The binder covers a largely hydrophobic strand and adjoining loop on the DUF551 domain-containing protein from Mesorhizobium, and extends onto a charged stretch around a short helix near the C-terminus.

Target: MWNPIASAPFGPSLQLAVFDQDGVHVLVFPCRKESMGWKNAATGARVEVHPTHWRPWDPEKGDWDPVRNSH

The starting binder is an antibody Fv: VH: EVQLVQSGAEVKKPGSSVKVSCKASGGTLRYYLVSWVRQAPGQGLEWMGGIILMASQINYAQKFQGRVTITADESTSTAYMELSSLRSEDTAVYYCAREAFSITDSGISWGQGTLVTVSS VL: NFMLTQPHSVSESPGKTVTISCTRSSGSIGRYIVYWYQQRPGSAPTTVIYRDDERPSGVPDRFSGSIDSSSNSASLTISGLKTEDEADYYCQSRDSSFISAVFGGGTKLTVL

Modelled complex:
């Protein structure tokens, strides 16, 4: 289940997505909310992205795969 | 279906650089992982690096760190791979591949390959 | 920083079944998506399995993929072998960045 980005919590690793007219576009790496944007939670690198939605990052790849586990 | 069309074959001298392009026809690169993969004659596939445009994330294989630069131009739907300080062992076919992570697009597309020959 | 190990070659007769293994040296195979590619001589690779066990449109259902967590390996199984299946096959999986990838060494399939 995808949540609007405004409700994204600090702390946990999240899967980010951009919803637009062409569909649901997900990031394949975990992200963490920072005061001034996002970082890649796997590498620590700053991520320049404008996400619209989030859900918890599940380390089991079956849950984070947008095609296999999405409706 | 998206087609990845790569630039033409190149013959280069040792120590020079090569820049290979990969244009997405009938689609976009914005939401995808674009990888560069090479194959030396008679050898297997070797991942060189990749870029995710919408997140400005770039990763390089350790073997090529410092010699490879991957870029993209979203407005032209074109990715580029530049390999510097060329050696004869860099002679290979270079492929781009576009990997989808969308609910509505779940395949991988490969470019036709670009032969780069490095000879003295 | 891991390796994917495949057999160098396999062979089998038309109509039979072959399984090509892909063993991951470190990290759990089940945590990272596995892809399988077919490459015929002189051609670019094409995808036959993505996301461990899914087939792209146009790939026959005699191609199947699976994961075995106990041996830390993935497998490509081709049933009802045809002479057109003769090709090199590569597995691919990702490292802990979820971006960087490694290919297996490749397996030459001969259909005799």
């Amino acid at each position: 289940m995808w949540n609007p980005i405004a409700s994204a919590p600090f702390g946990p690793s999240l899967q980010l997505a951009v919803f637009d007219q062409d569909g649901v576009h997900v990031l394949v790496f975990p992200c963490r909310k920072e005061s001034m944007g996002w970082k890649n939670a796997a590498t620590g690198a700053r991520v320049e992205v404008h996400p619209t939605h989030w859900r918890p990052w599940d380390p089991e790849k079956g849950d984070w795969d947008p095609v296999r586990n999405s409706h | 279906e998206v087609q990845l069309v790569q630039s033409g074959a190149e013959v280069k001298k040792p120590g020079s650089s090569v820049k290979v392009s990969c244009k997405a026809s009938g689609g976009t690169l914005r939401y995808y992982l674009v990888s560069w993969v090479r194959q030396a004659p008679g050898q297997g596939l070797e991942w060189m690096g990749g870029i995710i445009l919408m997140a400005s994330q770039i990763n390089y294989a350790q073997k090529f760190q410092g010699r490879v630069t991957i870029t993209a131009d979203e407005s032209t739907s074109t990715a580029y791979m530049e390999l510097s300080s060329l050696r004869s062992e860099d002679t290979a076919v270079y492929y781009c591949a576009r990997e989808a992570f969308s609910i509505t697009d779940s395949g991988i597309s490969w470019g036709q390959g670009t032969l780069v020959t490095v000879s003295s | 920083n891991f390796m994917l190990t495949q057999p160098h070659s396999v062979s089998e007769s038309p109509g039979k079944t072959v399984t090509i293994s892909c063993t991951r040296s470190s990290g759990s195979i089940g945590r990272y998506i596995v892809y399988w590619y077919q490459q015929r001589p002189g051609s670019a690779p094409t995808t036959v399995i993505y996301r461990d066990d899914e087939r792209p449109s146009g790939v026959p259902d005699r191609f199947s993929g699976s994961i075995d967590s106990s041996s830390n390996s993935a497998s490509l199984t081709i049933s009802g072998l045809k002479t057109e299946d003769e090709a090199d096959y590569y597995c691919q999986s990702r490292d802990s960045s979820f971006i960087s990838a490694v290919f297996g060494g490749g397996t030459k399939l001969t259909v005799l």

Binder residues carry the prefix H: for the heavy chain or L: for the light chain, and target residues have no prefix. Numbering is sequential along each chain. All structures are computed, and each outcome is a predicted shift in binding rather than a measurement.

At the start, CDR-H3 forms backbone hydrogen bonds with strand residues V24 and V26. CDR-H2 and CDR-L3 meet at loop residue F29, while CDR-L2 faces the charges of K61, D65 and R68.

## Design 1

The replacements are H:S56N, H:Q57A and L:R51K. H:S56 grazes E48, and H:Q57 lies against F29 and hydrogen-bonds to the R46 backbone. L:R51 forms a salt bridge with D65 and contacts V67 and R68.

Predicted binding is about the same, so the start remains the running best. H:N56 still grazes E48, H:A57 loses contact, and L:K51 keeps only the salt bridge. The retained charge may help, but the contacts do not explain why the losses are tolerated.

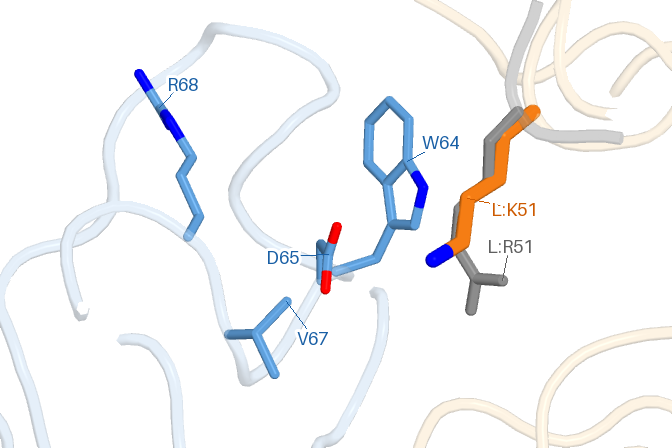
L:R51K near W64, D65, V67 and R68, with the old side chain gray, the new one orange and target residues blue. Dashes in these pictures mark polar contacts in a single prediction; a bond that most other predictions lack is treated as absent in the text.

## Design 2

H:I52M and H:A55R both alter CDR-H2. H:I52 rests on F29, while H:A55 sits against L27 and shares a backbone hydrogen bond with E48.

Predicted binding is far weaker, and the pair is dropped. The binder cannot be placed reliably. A long, charged arginine plausibly fits badly beside L27, though the methionine may contribute.

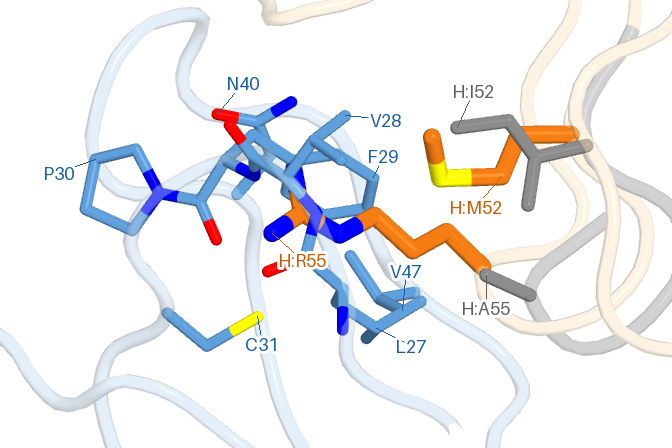
H:A55R and H:I52M laid onto the earlier design's pose, near L27, F29 and V47.

## Design 3

H:T104L accompanies L:I33G. H:T104 brushes D22 and G23, and L:I33 leans on W64.

Computed binding hardly moves, and neither is kept. H:L104 skims D22 and L:G33 only grazes W64. Hydrogen bonds from H:S102 to V24 and L:Y32 to K61 disappear, perhaps offset by a new contact between L:R31 and P59.

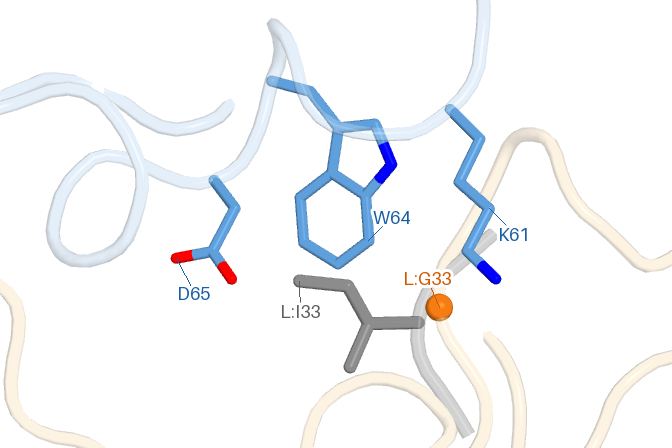
L:I33G beside K61, W64 and D65.

## Design 4

H:I103R replaces a CDR-H3 isoleucine that bonds backbone to backbone with V24 and nestles among V24, P66 and S70.

The calculation is roughly indifferent, and the start stays. H:R103 lies against V67, close to the like charge of R68, and loses the backbone bond. The H:S102 and L:Y32 hydrogen bonds also go, while L:R31 gains one to the P59 backbone, which may partly compensate.

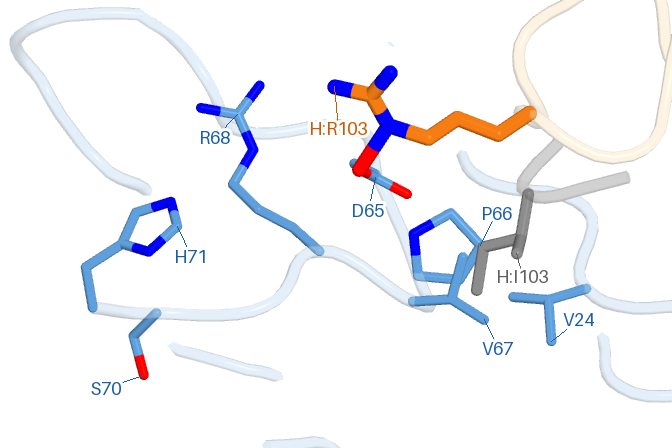
H:I103R among V24, P66, V67, R68 and S70.

## Design 5

L:Y32F in CDR-L1 is paired with L:D52G in CDR-L2. The L:Y32 backbone hydrogen-bonds to K61, and L:D52 forms salt bridges with K61 and R68.

This is a better predicted binder and becomes the running best. Neither new residue keeps a lasting contact with the target, so the contacts do not explain the gain, and neither replacement can be credited alone.

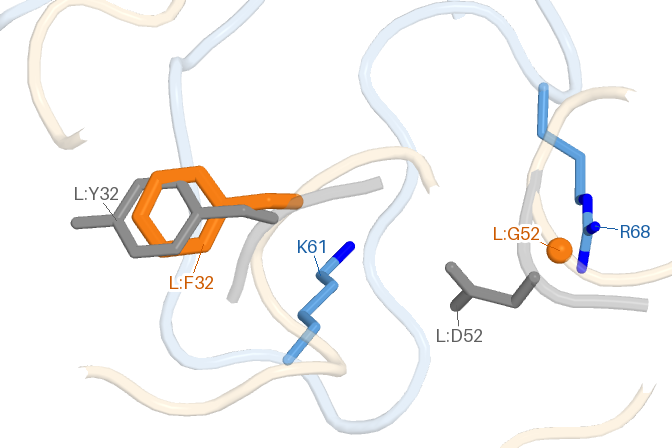
L:D52G and L:Y32F with K61 and R68.

## Design 6

This design combines H:A55D, L:G30K and L:E54N. H:A55 touches L27 and F29 and bonds to the E48 backbone. L:G30 grazes W64, and L:E54 pairs with R68 while lying near the like charge of D65.

The calculation strongly disfavors the set, which is discarded. No dependable pose emerges. Putting aspartate against hydrophobic residues and removing a salt bridge are both plausible costs.

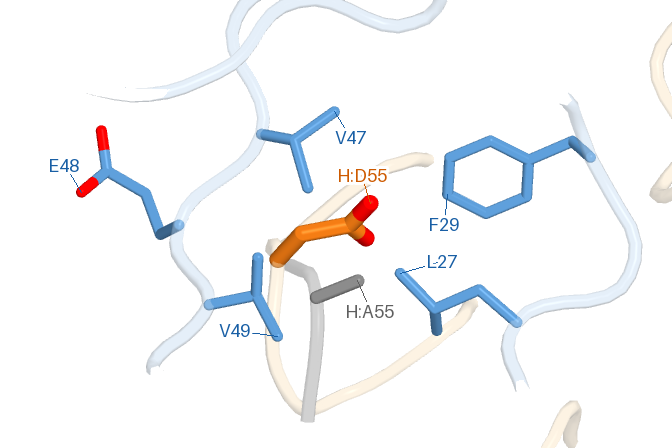
H:A55D laid onto the earlier design's pose, near L27, F29 and E48.

## Design 7

H:F101R, H:I103L and L:F98P change both third loops. In the running best, H:F101 rests on V28, H:I103 only skims V67, S70 and H71, and L:F98 fits against F29, P30 and W57.

Computed binding goes down sharply, and the running best stands. The modelled complex is too uncertain to read. Losing two aromatic rings from hydrophobic surfaces is a likely cause.

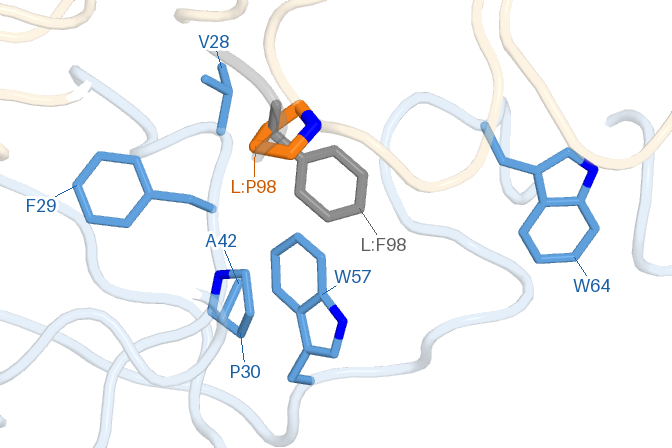
L:F98P beside F29, P30, W57 and W64.

## Design 8

H:S56R is combined with H:I103L. H:S56 lies against E48, and H:I103 lightly touches the target's C-terminal end.

Predicted binding is essentially unchanged, so neither is carried forward. H:R56 contacts E48 without forming a salt bridge. H:L103 bonds to the V24 backbone and meets V24 and S70, and L:I33 reaches D65. These added contacts apparently bring little net benefit.

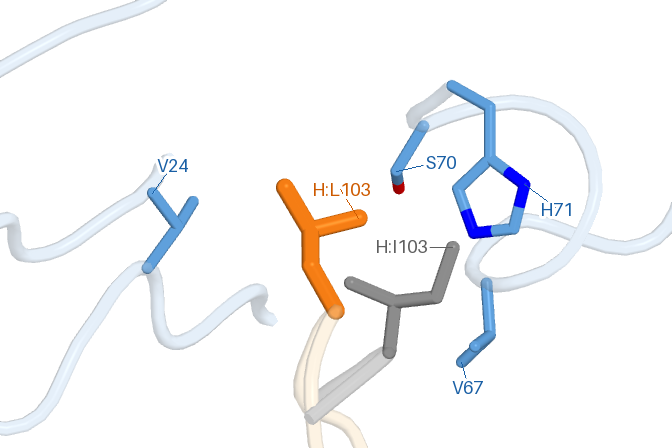
H:I103L with V24, V67, S70 and H71.

## Design 9

H:Q57I and H:S102V exchange polar side chains for branched hydrophobic ones. H:Q57 touches F29 and hydrogen-bonds to N40 and the R46 backbone, while H:S102 bonds to the V24 backbone.

The pair is expected to hurt binding and is set aside. H:I57 contacts F29 and V47, H:V102 lies along V24, H25 and V26, and H:A55 leaves L27. The new nonpolar contacts probably fail to repay the lost hydrogen bonds and L27 contact.

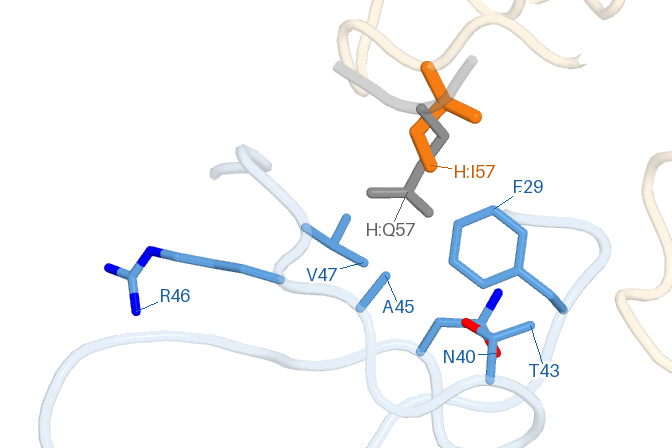
H:Q57I near F29, N40, R46 and V47.

## Design 10

L:S97Y and L:F98M are neighbors in CDR-L3. L:S97 brushes F29, A42 and T43, and L:F98 occupies the patch formed by F29, P30 and W57.

The result is a poorer predicted binder and is not kept. L:Y97 takes over P30 and W57 and reaches P59, while L:M98 turns to T43. The relocated ring seems an incomplete substitute, perhaps because it misses F29.

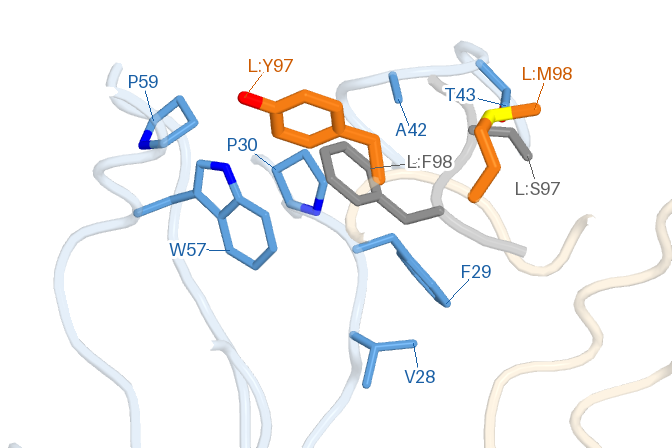
L:F98M and L:S97Y with F29, P30, T43, W57 and P59.

## Design 11

H:M54F and H:S102W introduce aromatic rings. H:M54 lies across H25 and L27, and H:S102 hydrogen-bonds to the V24 backbone.

Predicted binding is much weaker, leaving the running best in place. The calculation finds no trustworthy arrangement of the complex. Either ring could crowd the strand where the heavy chain approaches it closely.

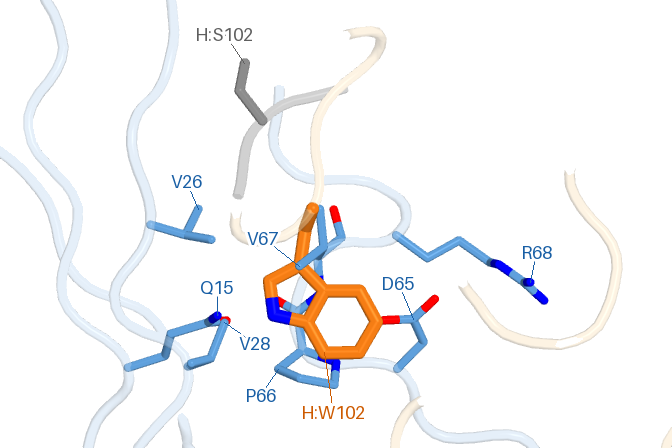
H:S102W laid onto the earlier design's pose, near V26, V28, P66 and V67.

## Design 12

H:Q57E comes with H:F101L. H:Q57 contacts F29 and bonds to N40 and the R46 backbone, and H:F101 sits on V28.

Computed binding goes down, and the pair is dropped. H:E57 loses both hydrogen bonds and only skims its surroundings. H:L101 keeps V28 and adds a backbone bond with V26. The glutamate therefore looks the likelier cost, although it is not tested alone.

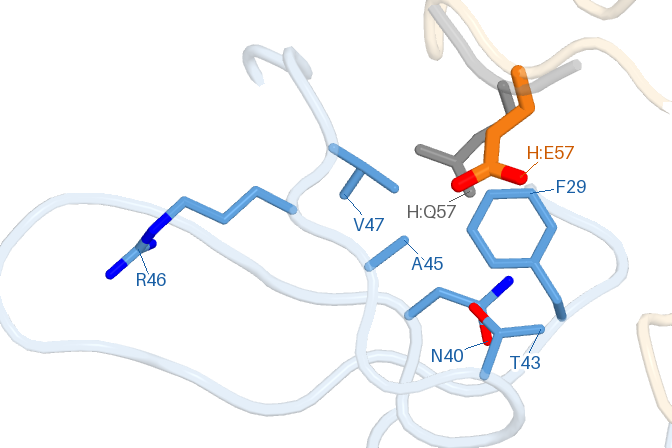
H:Q57E near F29, N40, T43 and R46.

## Design 13

The replacements are H:A100S, H:F101L and L:G52D, which restores the starting aspartate. H:F101 rests on V28, while H:A100 and L:G52 have no persistent target contact.

The calculation favors this design, and it becomes the running best. H:L101 holds V28 and bonds to the V26 backbone, L:D52 regains its salt bridges with K61 and R68, and H:S102 gains a hydrogen bond to H25. H:S100 stays out of contact. Strand pairing and charge matching may both contribute.

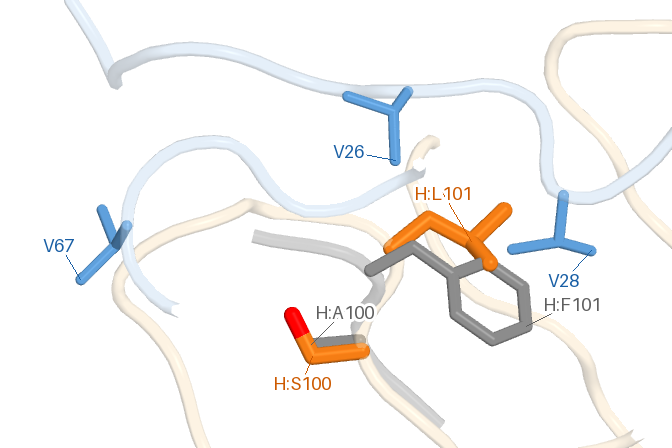
H:F101L and H:A100S with V26, V28 and V67.

## Design 14

H:A55Y and L:I33D alter two hydrophobic contacts, those of H:A55 with L27 and L:I33 with W64.

This is a far poorer predicted binder and is discarded. H:Y55 spreads over V26, L27 and V49 and bonds to the H25 backbone, but H:I52 loses F29, H:M54 loses L27, and H:Y31 switches from D20 to D22. L:D33 merely grazes K61. The tyrosine appears to displace its neighbors, and losing W64 may add to the cost.

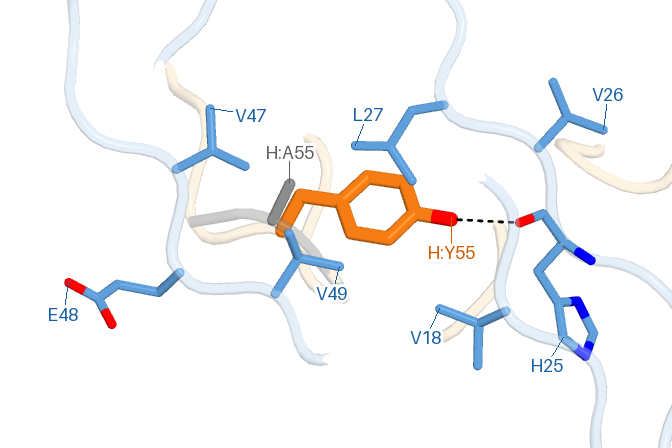
H:A55Y among H25, V26, L27 and V49.

## Design 15

H:I103L is paired with L:G30V. H:I103 now bonds to the V24 backbone and contacts V24 and P66, while L:G30 brushes K61.

Computed binding stays about level, and neither is adopted. H:L103 keeps the backbone bond and touches V24, V26, V67 and S70. L:V30 only skims G62 and W64, probably too lightly to matter.

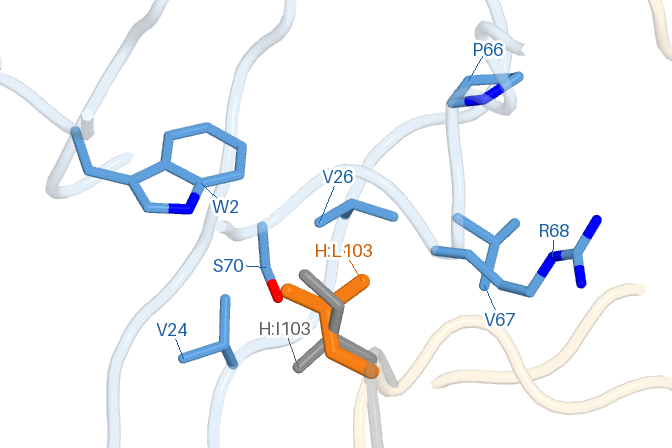
H:I103L with V24, V26, P66, V67 and S70.

## Design 16

L:F98V is the only replacement. The phenylalanine lies against F29, P30 and W57.

Predicted binding is far weaker, so L:F98 stays. L:V98 contacts V28, F29 and D63 but misses P30 and W57, and L:I99 loses F29. CDR-L1 gains contacts with K61, G62 and D63, which evidently do not compensate. Valine is probably too small to span the patch that the flat ring covers.

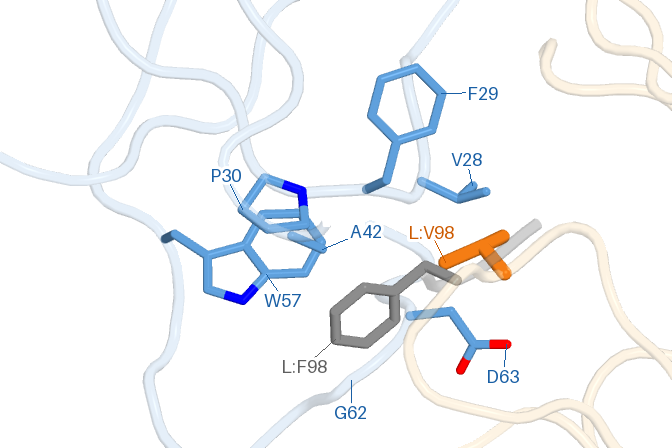
L:F98V near V28, F29, P30, W57 and D63.

## Design 17

H:I103L appears alone, replacing the isoleucine that touches V24 and P66 and bonds to the V24 backbone.

The calculation shows no real preference, and isoleucine is retained. Leucine preserves the bond and the V24 contact while trading P66 for V26, apparently an even exchange of nonpolar surface.

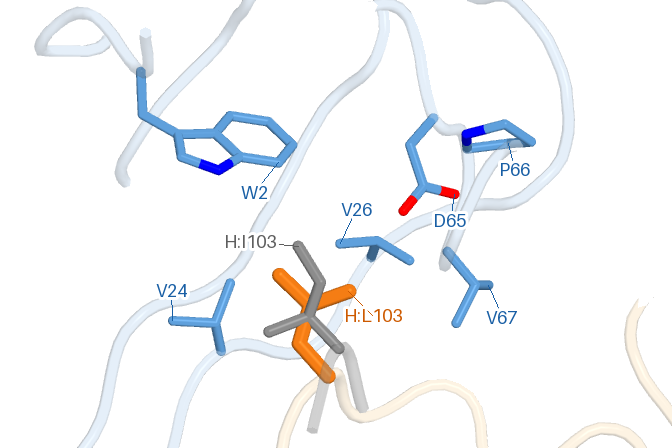
H:I103L beside V24, V26 and P66.

## Design 18

H:T104P changes a CDR-H3 threonine that has no consistent target contact in the running best.

Predicted binding is stronger, and this design becomes the running best. H:P104 only brushes D22 and G23, so direct contact explains little. Proline restricts the backbone and may hold the preceding residues in a shape suited to the target strand.

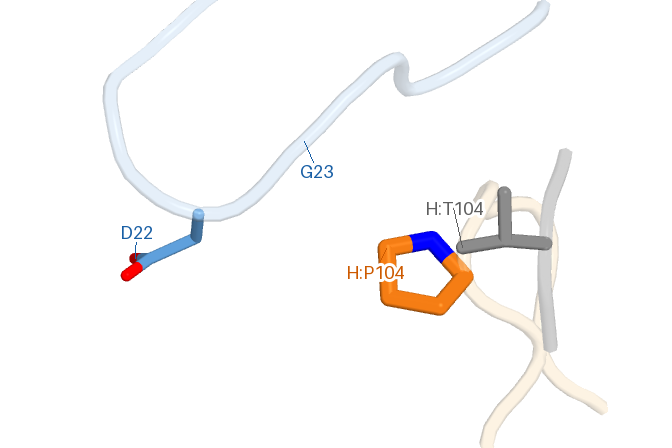
H:T104P beside D22 and G23.

## What the target wants

Design 18 is the best overall, with far stronger predicted binding than the start and a confidently modelled interface. It carries H:A100S, H:F101L, H:T104P and L:Y32F.

Its sequence: VH: EVQLVQSGAEVKKPGSSVKVSCKASGGTLRYYLVSWVRQAPGQGLEWMGGIILMASQINYAQKFQGRVTITADESTSTAYMELSSLRSEDTAVYYCARESLSIPDSGISWGQGTLVTVSS VL: NFMLTQPHSVSESPGKTVTISCTRSSGSIGRFIVYWYQQRPGSAPTTVIYRDDERPSGVPDRFSGSIDSSSNSASLTISGLKTEDEADYYCQSRDSSFISAVFGGGTKLTVL

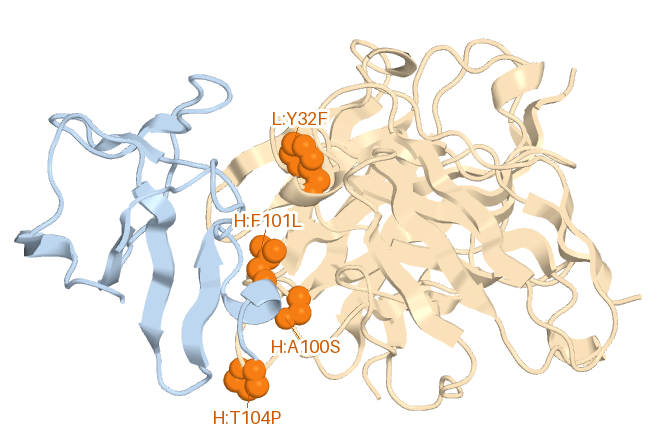
The whole final complex, with the target pale blue, the binder pale orange and side chains that differ from the start as orange spheres.

The predictions favor a CDR-H3 that pairs its backbone with V24 and V26. Its preferred form has leucine at H:101 against V28, a small polar serine at H:102 bonding to H25, and proline at H:104, the only gain traced to a single replacement. H:103 is permissive, accepting leucine and even arginine.

The clearest side-chain preference is for phenylalanine at L:98, covering F29, P30 and W57. In CDR-H2, the calculation favors hydrophobic H:I52 and H:M54, a small alanine at H:55 against L27 and F29, and glutamine at H:57 bonding to N40 and R46, although a design with alanine there is tolerated. L:R51 and L:D52 complement D65 and R68, but the aspartate appears dispensable.

The predictions argue most directly against removing the L:98 ring. They also disfavor designs with bulk or charge at H:55, hydrophobic replacements at H:102, or isoleucine or glutamate at H:57, though each of those warnings rests on replacements made in combination.